The target is a transposon-transfer assisting family protein from Listeria, possibly a single domain of it.

Target sequence: MNLFTIEEQHLICIFDTFTRAHLLTDMRICLPYIENNELKSIMLDVIKKIEMIDDGIFDVLPLDFANYYNKEME

Starting antibody Fv, with heavy (H:) and light (L:) chains each numbered sequentially: VH: EVQLVQSGAEVKKPGESLRISCKGSGYTFINPYMTWVRQMPGKGLEWMGRINLNDSGANYSPSFQGHVTISADKSISTAYLQWSSLKASDTAMYYCARIFPLLKDNGNYWGQGTLVTVSS VL: DIQMTQSPSSLSASVGDRVTITCRASQSVSSLLNWYQQKPGKAPKLLIYAASSLQSGVPSRFSGSGSGTDFTLTISSLQPEDFATYYCQQLYSARPLTFGQGTKVEIK

The predicted pose of the binder on its target:
Amino acid sequence: MNLFTIEEQHLICIFDTFTRAHLLTDMRICLPYIENNELKSIMLDVIKKIEMIDDGIFDVLPLDFANYYNKEME
Amino acid sequence: EVQLVQSGAEVKKPGESLRISCKGSGYTFINPYMTWVRQMPGKGLEWMGRINLNDSGANYSPSFQGHVTISADKSISTAYLQWSSLKASDTAMYYCARIFPLLKDNGNYWGQGTLVTVSS
Amino acid sequence: DIQMTQSPSSLSASVGDRVTITCRASQSVSSLLNWYQQKPGKAPKLLIYAASSLQSGVPSRFSGSGSGTDFTLTISSLQPEDFATYYCQQLYSARPLTFGQGTKVEIK
């Protein structure tokens, strides 16, 4: 049961994910300035998914996808 | 609009501490990150880490984790790079920069660099 | 870490030549790649962002292409002011945001 698609994991990897509130704030600020419509749509989906979970769940999510993905591919 | 002004050149001895600074003007909420980059003499660019200016959370390259501290003082729009004990191998040019890939002008603002020389 | 490997490490070319520099990532970085120019004693200058987008004020002789793992910076007609070292940087993974090792371009 994967909460995020591979494309969504890509977007999350760009940000620091210290807290749910700060991640959402950073993503919302960037959103209007994203020129690529497909990327903007993916960002919107990520924002919606993160909005649906509480801080307690967020704090235990394994969001280090780049490091985790690299180990799987090695 | 955004300008990054770094502190002046430093000459230090091994074992001494040092804090260098990068003062930004024209900062906006759009790009929260301030990045530090090292360039050793005659060598390439190395990403050291970045700090989120909104929450002061710092993220480090594994090569620099535990050797340097990145911090910020939002009240004066300034980021810091700090060593508790310098080594001769810390001799390098250090840049601050605004780098974030989702924005049109990411990577467009760099400080002028701070030369740090560590010699016995 | 995502390794970024540039080729060649250095090159010599004449004014007017077409110059091509490549950057290869050890895993996909999508199109999240910057190209920089750096002249001695100066901070890097952004040329290309998002793999192929030309930064404002950069001459149109510079272009970028590629996606995934293989990227190219092209200078269509080399000029004397293009003496510099060129770096790619992946911006896909913030642990760390890796630079390539650089390509030094020398005239003649």

All structures and outcomes described here are computer predictions, not laboratory measurements.

## Trial 1: H:Arg50Lys

The first replacement exchanges H:Arg50, in CDR-H2, for lysine. The starting design has no reliable placement on the target, so no contacts can be assigned to the arginine.

The modelled interaction gets weaker, and arginine stays. The variant's placement is just as uncertain. Lysine keeps the positive charge but lacks arginine's flat guanidinium group, which can donate several hydrogen bonds at once, so charge alone may not be enough here.

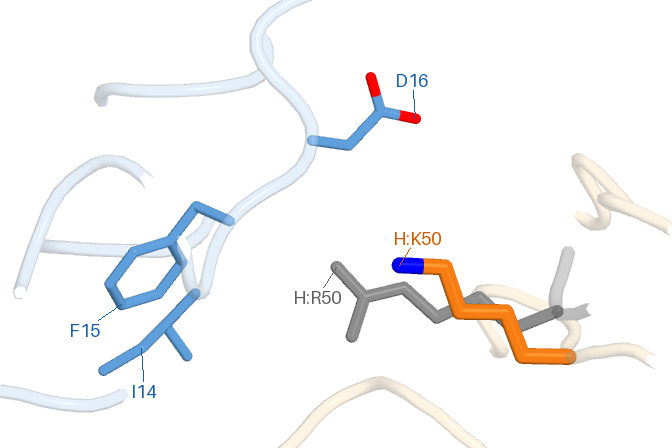
H:Arg50Lys with target Ile14, Phe15 and Asp16, showing the old side chain in gray, the new one in orange and the target's residues in blue. Throughout, dashed lines are the polar contacts of just the one model drawn; the text goes by what most predictions agree on, which may be fewer bonds.

## Trial 2: H:Asp55Arg

Further along CDR-H2, H:Asp55 becomes arginine, which reverses the charge. The aspartate's partners, if it has any, are unknown.

The modelled interaction is essentially unchanged, and the replacement is set aside. The antibody still has no settled position on the target. Exchanging one charge for the other seems to supply nothing that could anchor it.

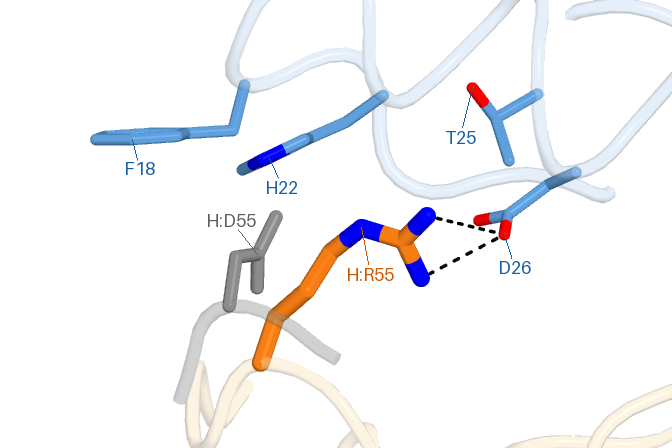
H:Asp55Arg with target Phe18, His22, Thr25 and Asp26.

## Trial 3: H:Gly57Tyr

This trial puts a large aromatic side chain on H:Gly57, a CDR-H2 residue with no side chain and no dependable contacts.

It makes no real difference to the modelled interaction, so glycine remains. The variant cannot be placed with confidence either, which leaves it unclear whether the ring finds anything to touch.

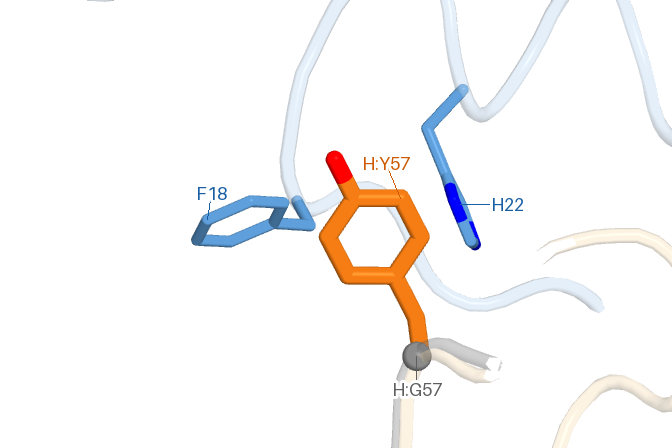
H:Gly57Tyr with target Phe18 and His22, the old binder being laid onto the new pose.

## Trial 4: H:Leu102Tyr

In CDR-H3, the branched, nonpolar H:Leu102 gives way to tyrosine. What the leucine touches cannot be read from the starting model.

The result is a weaker modelled interaction, and the replacement is dropped. No trustworthy contacts emerge to explain it. Tyrosine is bulkier than leucine, differently shaped and tipped with a polar hydroxyl, and any of these could matter.

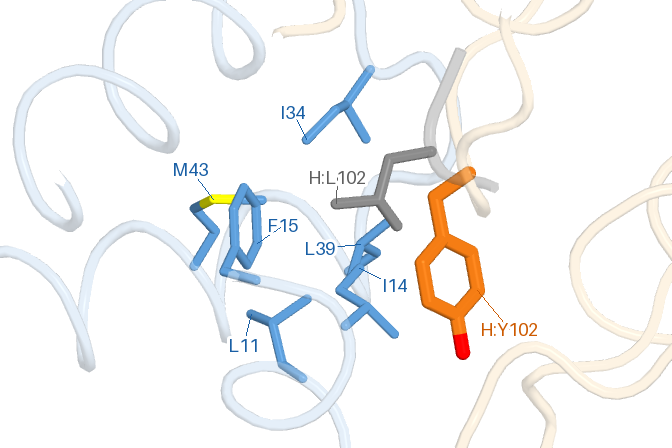
H:Leu102Tyr with target Leu11, Ile14, Phe15, Ile34, Leu39 and Met43.

## Trial 5: H:Leu102Phe

The same leucine, its contacts still undefined, now becomes phenylalanine, which offers the ring without the hydroxyl.

Again the modelled interaction weakens relative to the starting design, and leucine is kept. The placement remains uncertain, but comparing the two aromatic variants suggests that tyrosine's hydroxyl is not the whole problem. The size or flat shape of the ring is a likelier cause.

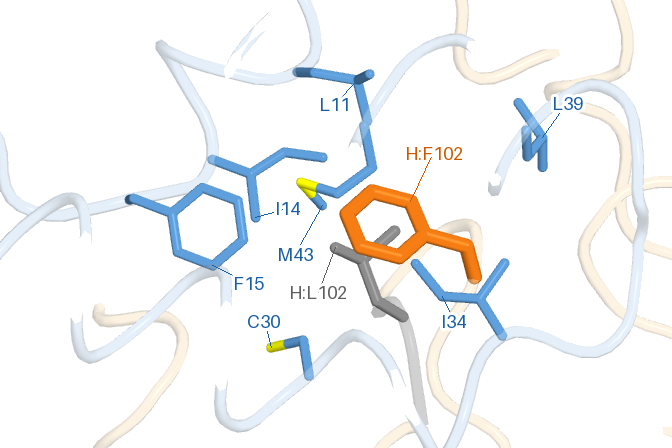
H:Leu102Phe with target Leu11, Ile14, Phe15, Cys30, Ile34, Leu39 and Met43.

## Trial 6: H:Leu102Met

Methionine, nonpolar and close to leucine in volume but unbranched and more flexible, takes the place of H:Leu102. The comparison is again with the starting design and its unresolved contacts.

The modelled interaction comes out weaker, so the starting design is still the best design so far. This variant also lacks a credible position on the target. Taken together, the replacements here hint that leucine's compact, branched shape matters as well as its hydrophobicity.

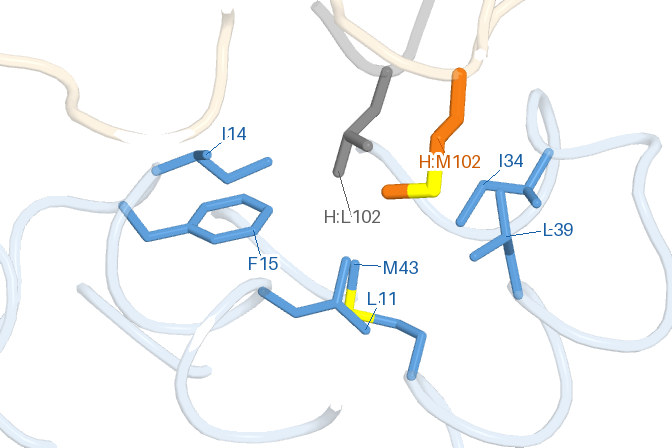
H:Leu102Met with target Leu11, Ile14, Phe15, Ile34, Leu39 and Met43.

## Trial 7: H:Asp55Tyr

Back in CDR-H2, H:Asp55 is replaced by tyrosine. A short acidic side chain with no established partner becomes a large, uncharged ring.

The modelled interaction becomes much stronger, and this variant is now the best design so far. For the first time the antibody takes up a definite position, with H:Tyr55 lying against target Phe18, in a loop, and target His22, in the helix that follows. These two rings probably offer a surface that suits an aromatic partner. Removing the negative charge may help too, but it is unlikely to be the full explanation, since arginine also removed it and gained nothing.

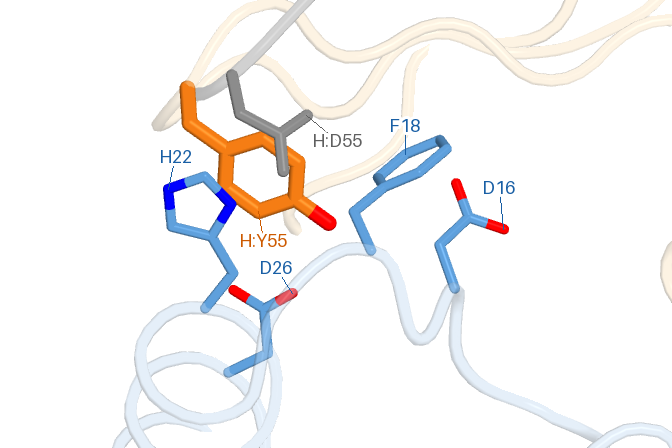
H:Asp55Tyr with target Asp16, Phe18, His22 and Asp26.

## Trial 8: H:Phe100Tyr

With H:Tyr55 carried forward, this replacement adds a hydroxyl to H:Phe100 in CDR-H3. The phenylalanine rests against a nonpolar patch formed by target Ile14, Phe15 and Cys30.

The modelled interaction weakens sharply, and the replacement is discarded. The variant no longer has a well-defined position on the target. A hydroxyl needs both space and a hydrogen-bond partner to make up for the water it sheds on burial, and this patch may provide neither.

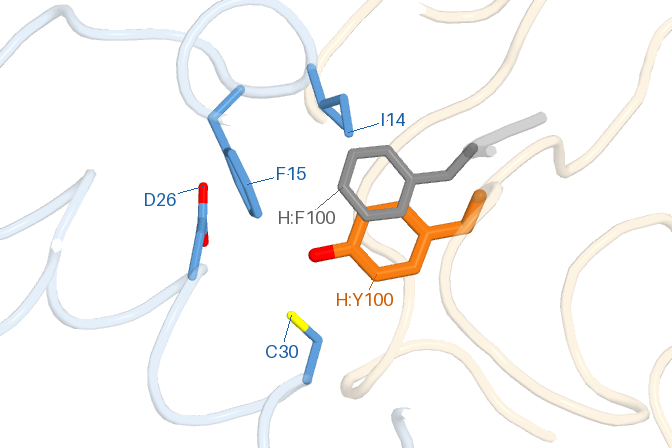
H:Phe100Tyr with target Ile14, Phe15, Asp26 and Cys30.

## Trial 9: H:Tyr55Ser

H:Tyr55, whose ring meets target Phe18 and His22, is shortened to serine. The position stays uncharged and keeps a hydroxyl.

With serine the modelled interaction is weaker, so tyrosine is retained. The antibody still has a defined placement, and H:Ser55 touches target His22, but it does not reach target Phe18. A small neutral residue thus seems able to hold the arrangement together, while the broader ring probably adds useful contact.

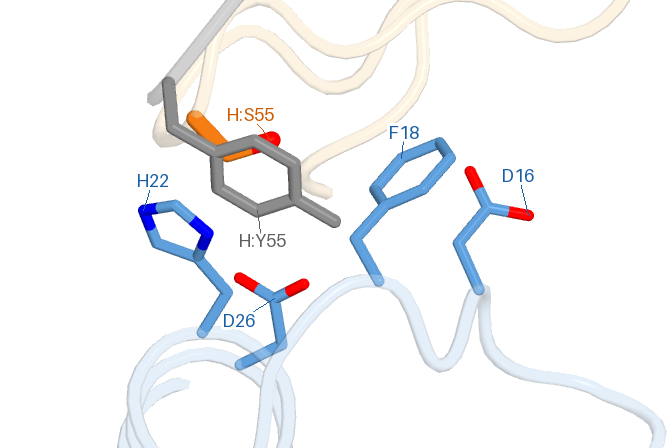
H:Tyr55Ser with target Asp16, Phe18, His22 and Asp26.

## Trial 10: L:Tyr92Gln

In CDR-L3 of the light chain, L:Tyr92 becomes glutamine. The tyrosine forms a hydrogen bond with target His10 and lies against both that residue and target Ala66, each in a helix.

The modelled interaction strengthens, and L:Gln92 joins H:Tyr55 in the best design so far. The glutamine stays in contact with target His10 and now hydrogen-bonds to its backbone. The contact with target Ala66 disappears, as does one between H:Pro32 and target Asp26.

A slim, flexible amide may find a better hydrogen-bond geometry than a rigid ring can. That reading is tentative, since the contacts alone do not clearly account for the gain.

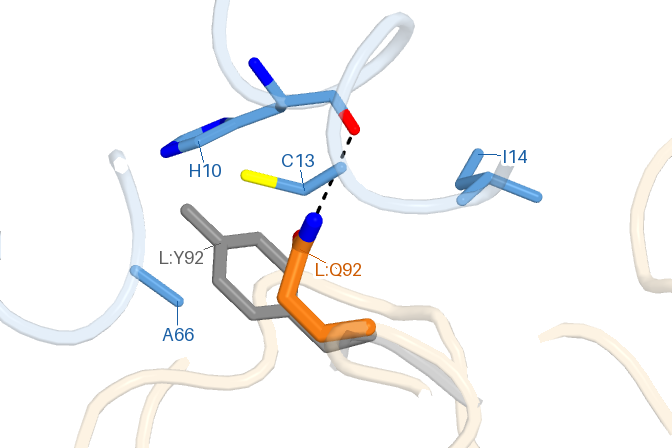
L:Tyr92Gln with target His10, Cys13, Ile14 and Ala66.

## Trial 11: H:Asn59Gly

This trial removes the side chain of H:Asn59 in CDR-H2. The asparagine sits against target Asp16, a loop residue, and forms a hydrogen bond with it.

A weaker modelled interaction follows, and asparagine stays. Glycine loses both links to target Asp16 and only grazes target Phe18, while over in CDR-H3, H:Leu102 loses touch with target Leu11. The missing hydrogen bond is the simplest explanation, though glycine may also loosen the backbone and let the fit shift.

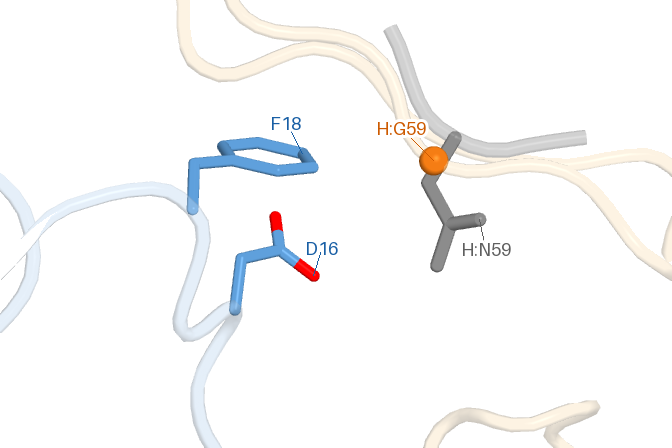
H:Asn59Gly with target Asp16 and Phe18.

## Trial 12: H:Leu102Gly

Glycine now replaces H:Leu102. In the best design so far, this leucine nestles among target Leu11, Ile14 and Phe15, adjoining the patch that H:Phe100 covers.

The modelled interaction is far weaker, and the replacement is not kept. The antibody's position becomes uncertain again. Removing the side chain presumably leaves a hydrophobic hollow unfilled and makes CDR-H3 more flexible. Since tyrosine, phenylalanine and methionine also did worse, albeit in the starting design, the site appears to favor leucine's particular size and shape.

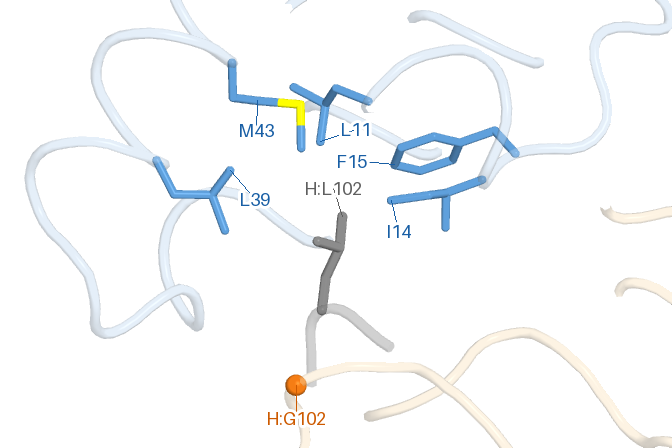
H:Leu102Gly with target Leu11, Ile14, Phe15, Leu39 and Met43, the variant being laid onto the earlier design's pose.

## Trial 13: H:Leu103Ile

The neighboring H:Leu103 changes to isoleucine, which has the same atoms but branches closer to the backbone. The leucine leans on target Cys30 and Tyr33, about a helical turn apart.

The modelled interaction holds roughly steady, and the design keeps leucine. Isoleucine only brushes the same two residues, and H:Tyr55 loses a contact it had been making with target Asp26. That looser packing costs so little suggests some tolerance of shape at this position.

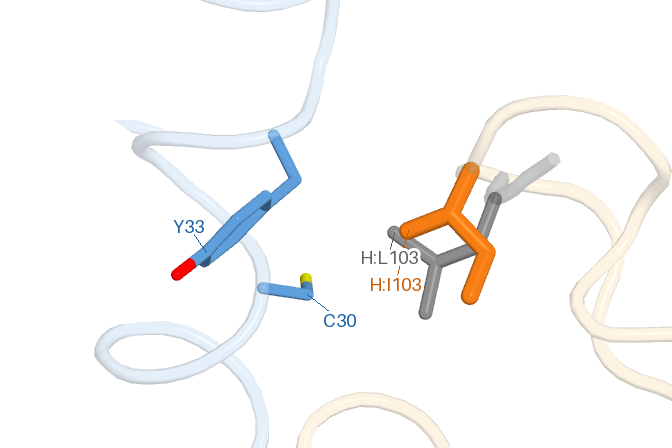
H:Leu103Ile with target Cys30 and Tyr33.

## Trial 14: H:Gly57Glu

H:Gly57, which makes only a faint contact with target Phe18, is replaced by glutamate.

This makes the modelled interaction stronger, and the best design so far takes on H:Glu57 alongside H:Tyr55 and L:Gln92. The new side chain lies along target Phe18 and His22 and forms a hydrogen bond with the histidine. Nearby, H:Asn59 gains contact with target Phe18, while H:Tyr55 gives up a hydrogen bond and its packing with target Asp26.

Glutamate probably suits this spot because its methylene groups can rest against the rings while its carboxylate accepts a hydrogen bond. Tyrosine brought no gain here, but it was tried before the antibody had a stable placement, so the two are not directly comparable.

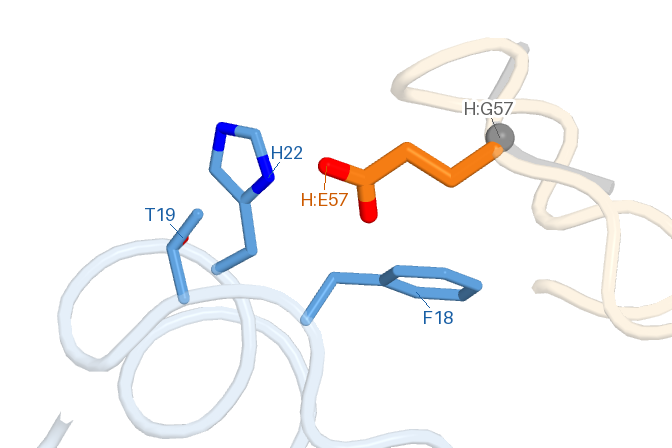
H:Gly57Glu with target Phe18, Thr19 and His22.

## Trial 15: H:Tyr55Glu

Glutamate is next placed two residues earlier in CDR-H2, at H:Tyr55. The tyrosine at this stage lies against target His22 and Thr25, on one face of a helix.

The modelled interaction gets much weaker, and tyrosine stays. The variant cannot be reliably positioned on the target. Besides losing the ring, it likely brings a negative charge close to target Asp26 and to the antibody's own H:Glu57. This fits the other variants at the position: aspartate, arginine and glutamate all leave the placement uncertain, whereas uncharged serine and tyrosine support it.

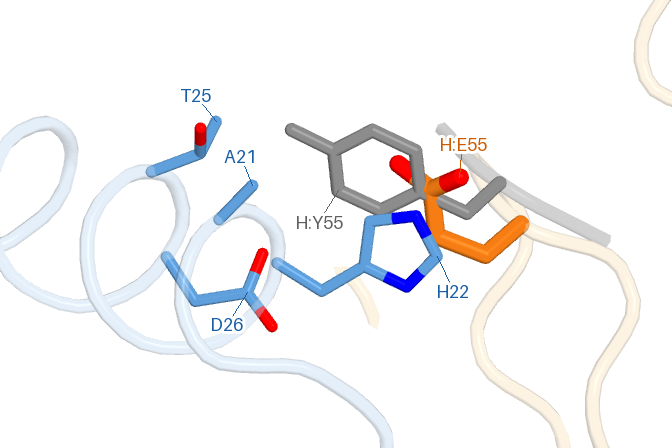
H:Tyr55Glu with target Ala21, His22, Thr25 and Asp26.

## Trial 16: H:Asn52Asp

H:Asn52, in CDR-H2, forms a hydrogen bond with target Asp26. Its replacement, aspartate, has nearly the same shape but carries a negative charge.

Little changes in the modelled interaction, and asparagine is retained. The hydrogen bond gives way to two like charges in close proximity, and H:Phe100 loses contact with target Cys30. Both changes look unfavorable, so the contacts do not explain the neutral outcome.

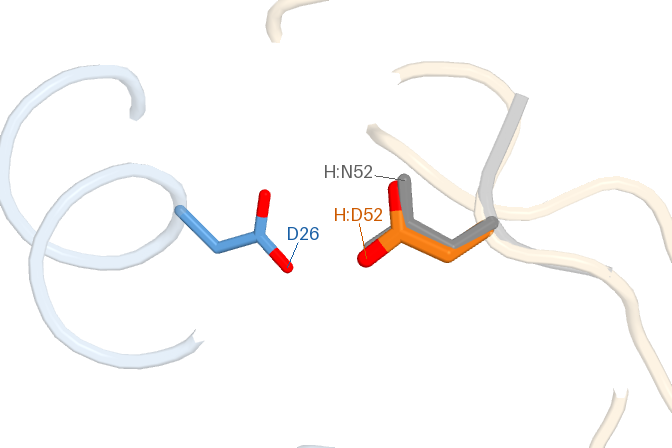
H:Asn52Asp with target Asp26.

## The resulting design

The best design overall carries H:Asp55Tyr, H:Gly57Glu and L:Tyr92Gln. Its modelled interaction is much stronger than that of the starting design, although the predicted interface is only moderately certain.

Final sequences: VH: EVQLVQSGAEVKKPGESLRISCKGSGYTFINPYMTWVRQMPGKGLEWMGRINLNYSEANYSPSFQGHVTISADKSISTAYLQWSSLKASDTAMYYCARIFPLLKDNGNYWGQGTLVTVSS VL: DIQMTQSPSSLSASVGDRVTITCRASQSVSSLLNWYQQKPGKAPKLLIYAASSLQSGVPSRFSGSGSGTDFTLTISSLQPEDFATYYCQQLQSARPLTFGQGTKVEIK

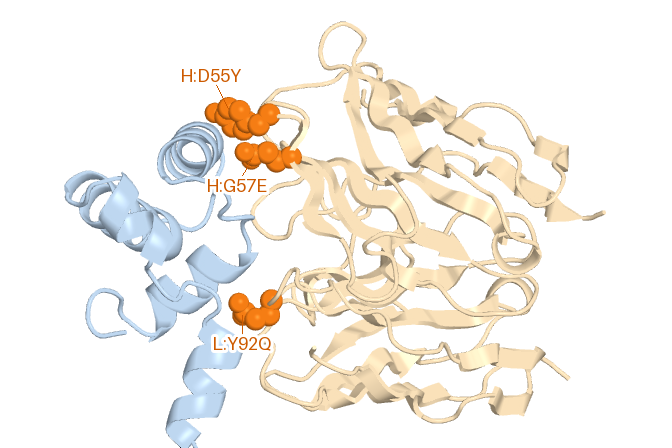
The whole final complex, with the target in pale blue, the binder in pale orange and the side chains that differ from the start as orange spheres.

## What this target wants from a binder

The predictions favor closely fitted nonpolar side chains in CDR-H3. H:Phe100 covers target Ile14, Phe15 and Cys30, and H:Leu102 fits among target Leu11, Ile14, Phe15 and Leu39. H:Pro101 and L:Leu32 also meet target Ile14, while H:Ile30 and H:Leu103 reach target Tyr33. Isoleucine does about as well as leucine at H:103.

Beside this patch, they favor polar partners for target Asp16. H:Arg50 forms a salt bridge with it and a hydrogen bond to the backbone of target Ile14, H:Asn59 hydrogen-bonds to the aspartate, and H:Tyr33 bonds to its backbone.

Around target Phe18, His22 and Thr25, the preferred pairing is an uncharged aromatic ring at H:55 and a glutamate at H:57 that can hydrogen-bond to the histidine. At target His10, glutamine at L:92 is favored over tyrosine. The bond from H:Asn52 to target Asp26 appears less important.

The predictions argue against a hydroxyl on H:Phe100, an aromatic residue, methionine or glycine at H:102, lysine at H:50 and glycine at H:59. At H:55, they disfavor both shrinking the ring to serine and putting a charge in its place.